User: The target is a ketopantoate reductase family protein from Pseudonocardia sp., possibly just one domain of it: MRVVILGAGGLGSVLGGYLASTGVEVTLIGRPAQVDAIRRDGLRIVGRRGDMRITDNLRAVDRAAEATGPFDYFILGVKGKDTAQALEEAAPLRDAVATALSVQNTVEKDAKLVQWLGRDRVIGASTIEGGTLVEPGVVRNTLSAKVTAYFGELDGSTSSRVDAITAAFDTAGLPAEAVDCIEQVEWEKLAQIALAAAWSVTALGAVPGTSVFEGMEVPE

The starting design is a 64-residue minibinder: SIEEAIKRMIEALKKQDHPDAKEIIENLRIILENIDEVIKMFEEDMSEDELVEMLMQFIAKKRQ

Here is the predicted structure of the unmutated complex.
Amino acid sequence: MRVVILGAGGLGSVLGGYLASTGVEVTLIGRPAQVDAIRRDGLRIVGRRGDMRITDNLRAVDRAAEATGPFDYFILGVKGKDTAQALEEAAPLRDAVATALSVQNTVEKDAKLVQWLGRDRVIGASTIEGGTLVEPGVVRNTLSAKVTAYFGELDGSTSSRVDAITAAFDTAGLPAEAVDCIEQVEWEKLAQIALAAAWSVTALGAVPGTSVFEGMEVPE
Amino acid sequence: SIEEAIKRMIEALKKQDHPDAKEIIENLRIILENIDEVIKMFEEDMSEDELVEMLMQFIAKKRQ
Repeated sequence: MRVVILGAGGLGSVLGGYLASTGVEVTLIGRPAQVDAIRRDGLRIVGRRGDMRITDNLRAVDRAAEATGPFDYFILGVKGKDTAQALEEAAPLRDAVATALSVQNTVEKDAKLVQWLGRDRVIGASTIEGGTLVEPGVVRNTLSAKVTAYFGELDGSTSSRVDAITAAFDTAGLPAEAVDCIEQVEWEKLAQIALAAAWSVTALGAVPGTSVFEGMEVPE
Repeated sequence: SIEEAIKRMIEALKKQDHPDAKEIIENLRIILENIDEVIKMFEEDMSEDELVEMLMQFIAKKRQ
């Protein structure tokens, strides 16, 4: 399995590093400082799932044109204001990618990938994984949960490509589920963010907690 | 849609015997009443913590 991740910030590096640690061939596309550090020293992940350094199955490049395909999966994980510009810069990958998904927290994330690659090459995804860039080459995994990622066809059908990426995440220690209602799961994640805000305002006089989601994300 | 998901959360909260459920529901209704402005916040790729903080301030401002 070959995966390219656009965005080597905290989250993109956490996902890419854990996938690479189990033998998935990962290419990270990121800014020069992160790329240079990973090329020199590998990637270090610290935090919720312990401390590890990834040196195998992980490549870093600072331009999409340098990412050598083909890729089974493209993961859009950029942080920033302009996904359209990021996808424009990713144009060299367009013919090298079999399946695309976005781990962004935006309403339009899947639609933007569909405009870029066509509906047949896009699946839905939702993740509550957390990652922050500590320094170049070092990221902190900031969250772990019983199920941390969901994948599904936008039309709700079952597929081998959804099952394969789900299994790869699960094997990498990122517990994942394939679902037939991925768009609803994506909307429910955004609604859960809204709930966390609504709950925190209600409890505002108490203490601004660090783990708002852990205190609130229960009741199903 | 996000609106439908929030409405489902409101209905679920009405069924729970949580002491703060009424106030949490009020805050969720503020989000629904301003849903277009809230959706624009989700157009920026921010972390979950950043989005929560921004929405908290938004709700607090609307309640004033």

Where does it sit?

Advisor: Its three helices lie against the target's largely hydrophobic helical stretch from W187 to T202. Binder residues 43 to 46 reach a more polar patch around target K79, K81 and Q104 to E108. All structures and binding effects here are computed by a model, not measured.

User: The first step is M56W/I59M. What happens?

Advisor: It is predicted to impair binding severely. Binder M56 and I59, on helix 3, cover target A197, A198, S200 and V201, and the model cannot place the variant reliably. Tryptophan may be too bulky there, but the two mutations cannot be separated.

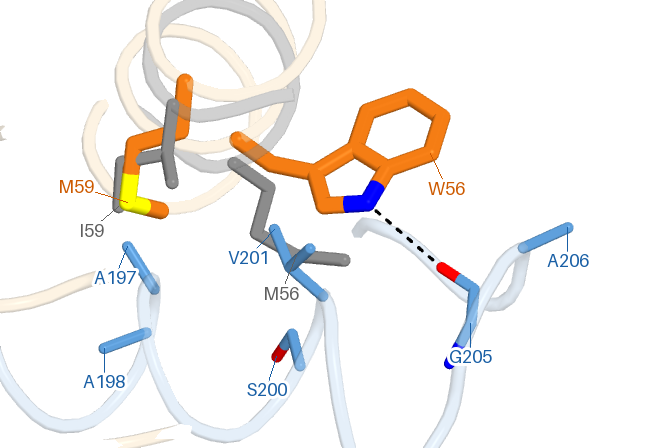
M56W/I59M near target A197, A198, S200 and V201, with old side chains gray, new ones orange and target residues blue. Only one of the repeated predictions is pictured each time, with dashes for its possible hydrogen bonds; the text follows the consensus of the predictions, so the two can differ.

User: What about R8Y/D20S?

Advisor: The pair comes out far behind in the prediction, with no dependable placement. Binder R8 only grazes target Q184 and E188, while D20 rests against T202. Losing a positive charge near E188 or shortening residue 20 could each matter.

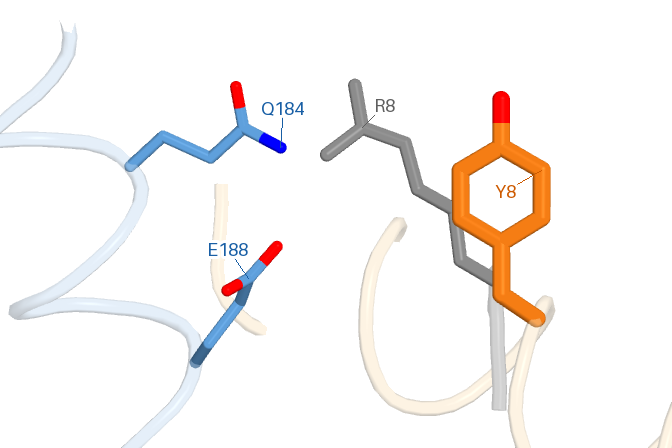
R8Y beside target Q184 and E188.

User: And R8Y/L13K?

Advisor: This also ranks far lower, and its binding mode is unresolved. Binder L13 just brushes target L195, a poor neighbor for a charged lysine. R8Y is common to both steps, but never appears alone.

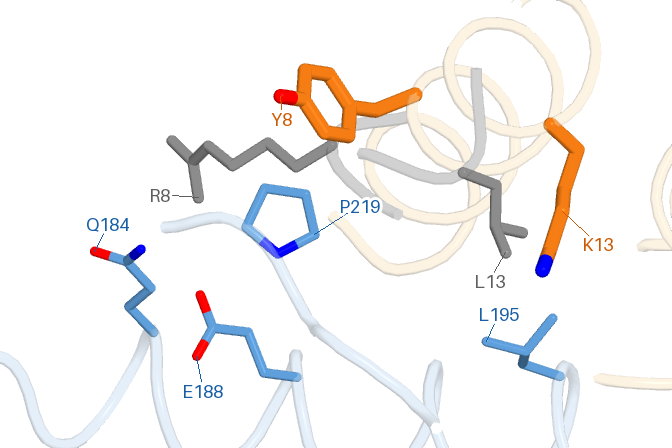
R8Y/L13K with target Q184, E188, L195 and P219.

User: How does S1Y/S47L fare?

Advisor: It is predicted to be strongly deleterious, leaving the complex uncertain. Binder S1 lies marginally against target W187, and loop residue S47 against N105, so the contacts explain little. Serines often cap the start of a helix, a role these larger side chains would fill poorly.

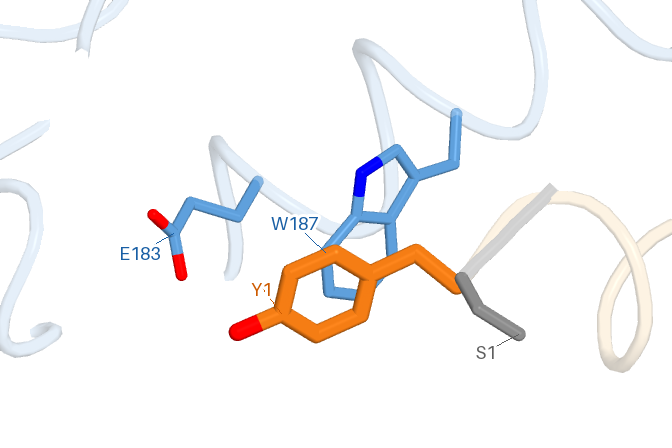
S1Y, overlaid on the earlier design's pose, near target E183 and W187.

User: Next is R8E/I59A/K61E.

Advisor: That ranks far lower, and the model settles on no clear arrangement. R8E puts an acid near target E188, and I59A removes most of a side chain covering A197, A198 and V201. Either could hurt, while binder K61 has no consistent partner on the target.

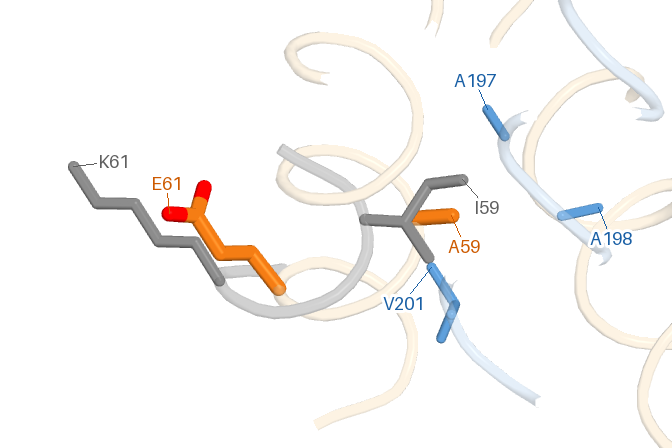
I59A/K61E with target A197, A198 and V201.

User: What does L28F/L51E do?

Advisor: The prediction puts it far behind, without a trustworthy bound structure. Binder L28 meets target L195 and A198, and L51 meets I193. A rigid ring may crowd the first spot, and a carboxylate is probably costly to bury at the second.

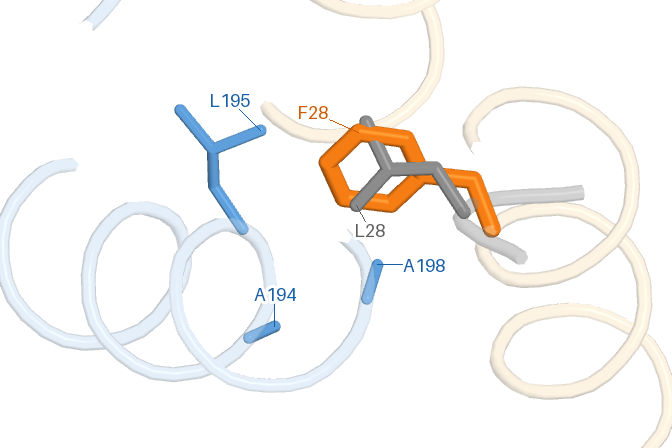
L28F beside target A194, L195 and A198.

User: And F42Y?

Advisor: It is predicted to improve binding and becomes the running best. On binder helix 2, the ring still lies against target L190 and I193, and tyrosine adds a hydrogen bond to the L190 backbone. The hydroxyl plausibly supplies a polar anchor while preserving the hydrophobic fit. Elsewhere, binder E43 picks up target T106, and A5 loses E188.

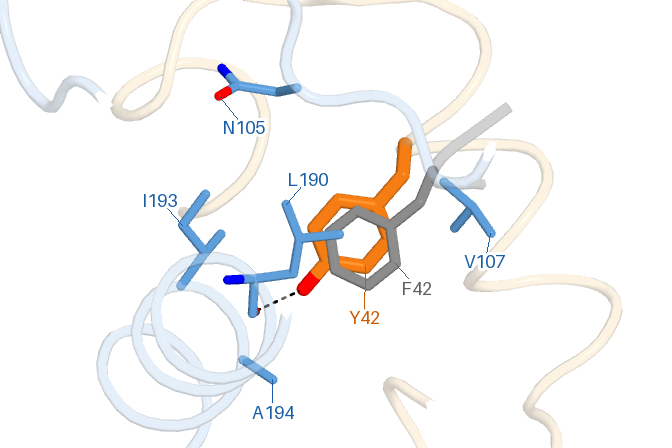
F42Y among target N105, V107, L190, I193 and A194.

User: What happens with A5L on that background?

Advisor: It ranks lower than the running best. Binder A5, on helix 1, touches target W187, and leucine extends to E188 and A191 too. However, binder I6 loses A191 as I2 gains it. The larger side chain may nudge the helix out of its seat, so extra contact need not mean a better fit.

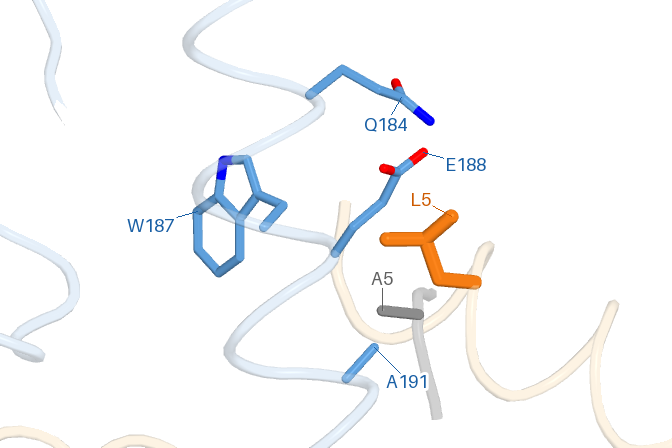
A5L near target Q184, W187, E188 and A191.

User: How about I24V/Y42L/I59W?

Advisor: Together they are predicted to impair binding greatly, and the docking becomes unreliable. Binder residue 24 shrinks beside target W199, residue 42 gives up its ring and the hydroxyl for bonding to L190, and residue 59 grows much bulkier over A197, A198 and V201. Their individual effects are unknown here.

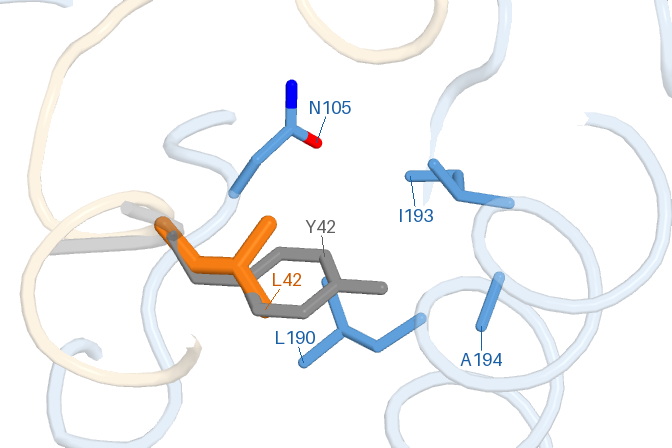
Y42L with target N105, L190, I193 and A194.

User: And Y42E by itself?

Advisor: It comes out far behind in the prediction, with no credible placement. Glutamate can accept hydrogen bonds, but it cannot donate one as tyrosine does, and it brings a charge to target L190 and I193. This suggests that polarity alone cannot replace the ring.

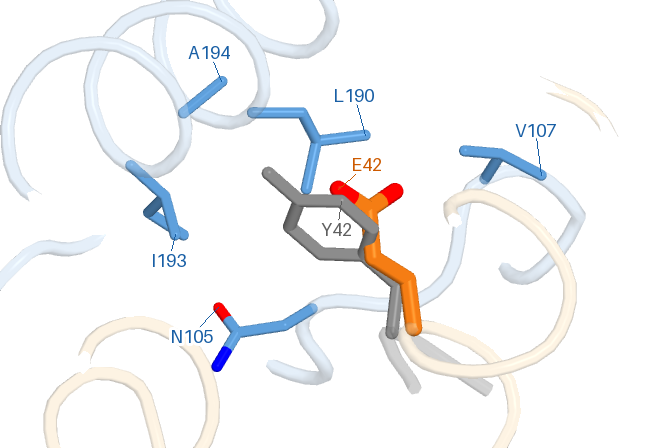
Y42E among target N105, V107, L190, I193 and A194.

User: What about I2L/I24V?

Advisor: The pair is predicted to be beneficial and is carried forward as the running best. Binder L2 keeps target W187 and L190 and adds A191. V24 holds W199 and regains T202, while binder D45 loses K79. Both swaps retain hydrophobic character and may refine the fit, though neither can be credited alone. I24V is evidently tolerated, which points toward the other mutations in I24V/Y42L/I59W.

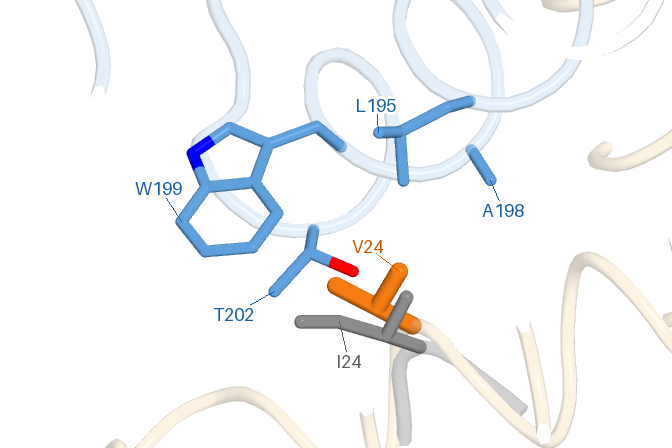
I24V beside target L195, A198, W199 and T202.

User: Next is A5M/E43I/E50Y.

Advisor: It ranks far lower, and the model cannot position it with confidence. By now binder E43 lies along target T106 to E108 and hydrogen-bonds to the backbone of V107 and E108, which an isoleucine side chain cannot do. A5M again enlarges the residue facing W187, and E50 has no regular target contact. The first two are plausible causes, but neither is isolated.

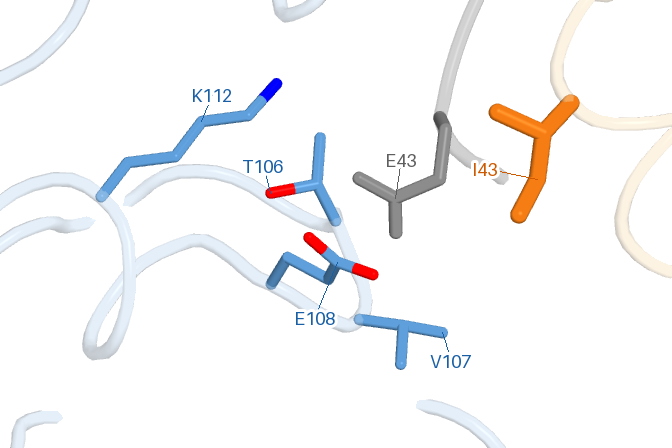
E43I, overlaid on the earlier design's pose, near target T106, V107, E108 and K112.

User: And I31V/E43N/E48D?

Advisor: This comes out ahead in the prediction and becomes the running best. Binder N43 keeps the hydrogen bond to the target V107 backbone but leaves T106 and E108, removing a negative charge near that glutamate. D48 retains the salt bridge with target K189 and trades contact with I193 for a hydrogen bond to N105. V31 withdraws from A194, whose backbone now hydrogen-bonds to binder Y42, and binder D45 reaches K79 and G80. Shorter polar side chains may suit this patch, but the credit belongs to the set.

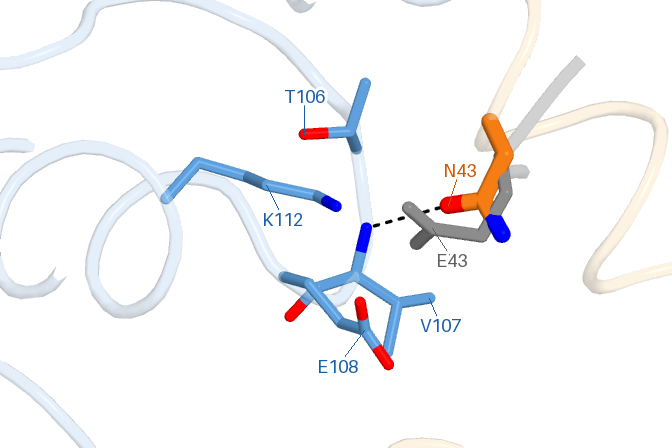
E43N with target T106, V107, E108 and K112.

User: What does L51T/M56A do?

Advisor: It is predicted to be deleterious. Binder T51 still touches target I193, with less hydrophobic surface, and A56 keeps A197 but loses S200 and V201. Binder L55 gains A194, while the M46 backbone loses its hydrogen bond to N105. Trimming both residues may loosen helix 3 and the loop before it.

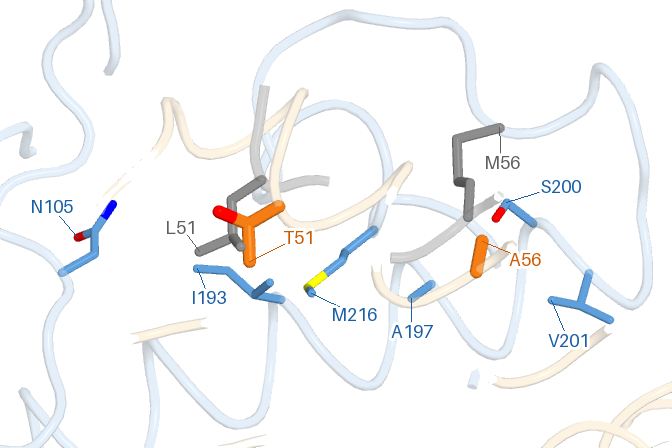
L51T/M56A near target N105, I193, A197, S200 and V201.

User: How about A12S/M56A/A60R?

Advisor: It is predicted to be roughly neutral, so the running best stands. Binder residue 12 stays clear of the target. A56 again keeps only A197, but R60 now reaches V201, perhaps compensating with the nonpolar part of its long side chain. Binder D20, V24 and N27 all lose their interactions with target T202.

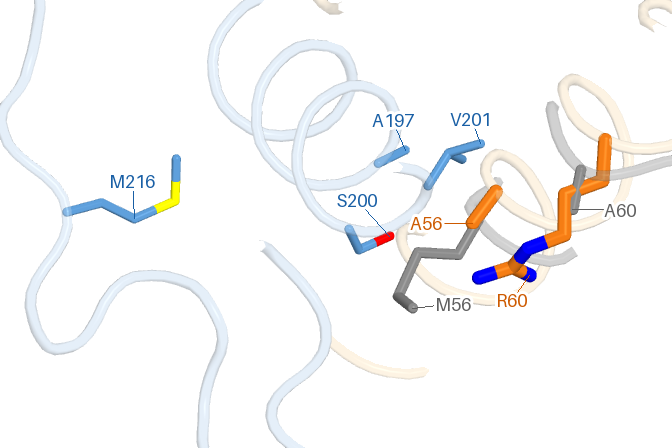
M56A/A60R with target A197, S200, V201 and M216.

User: And M56A/A60R without A12S?

Advisor: It also ranks about level with the running best and is not kept, so A12S seems to matter little. The same exchange occurs at target V201, and the same T202 interactions disappear. Binder Q16 gains target P219, V52 gains V212, and D49 hydrogen-bonds to the V212 backbone, with no net predicted benefit. M56 therefore looks dispensable, at least when R60 is present.

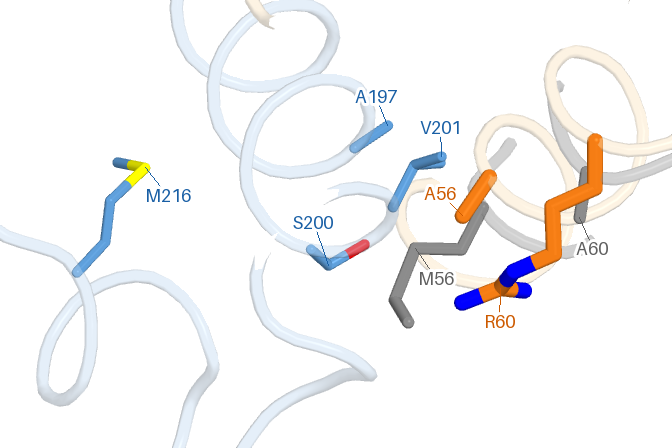
M56A/A60R beside target A197, S200, V201 and M216.

User: Which design is best overall?

Advisor: The one carrying I2L/I24V/I31V/F42Y/E43N/E48D ranks far higher than the start, and its predicted interface is confident. Its sequence is: SLEEAIKRMIEALKKQDHPDAKEVIENLRIVLENIDEVIKMYNEDMSDDELVEMLMQFIAKKRQ

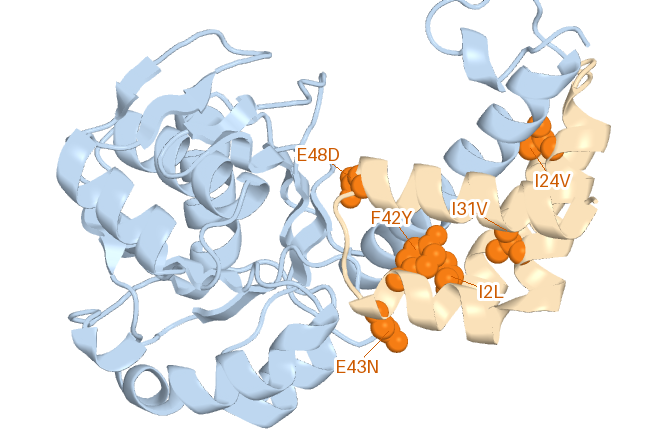
The final complex, with the target pale blue, the binder pale orange and side chains that differ from the start as orange spheres.

User: What does this target want from a binder?

Advisor: The predictions favor moderately sized hydrophobic side chains along the target's W187 to T202 stretch. Binder L2, A5, I6 and M9 cover the W187 to L195 portion, with alanine preferred over leucine at position 5. V24 and L28 meet the region from A194 to T202, supported by N27's hydrogen bonds to A198 and T202. L51, V52, M56 and I59 cover the face running from I193 to V201.

The clearest single preference is tyrosine at binder position 42, combining a ring against target L190 and I193 with hydrogen bonds to the target backbone. Nearby, the predictions favor short polar residues: N43 at the V107 backbone, D45 at N105, and D48 linking N105 and K189.

They disfavor an acid at position 42. Less certainly, because these mutations come in combinations, they argue against tryptophan at 56 or 59, phenylalanine at 28, a polar or charged residue at 51, a hydrophobic one at 43, and replacing R8.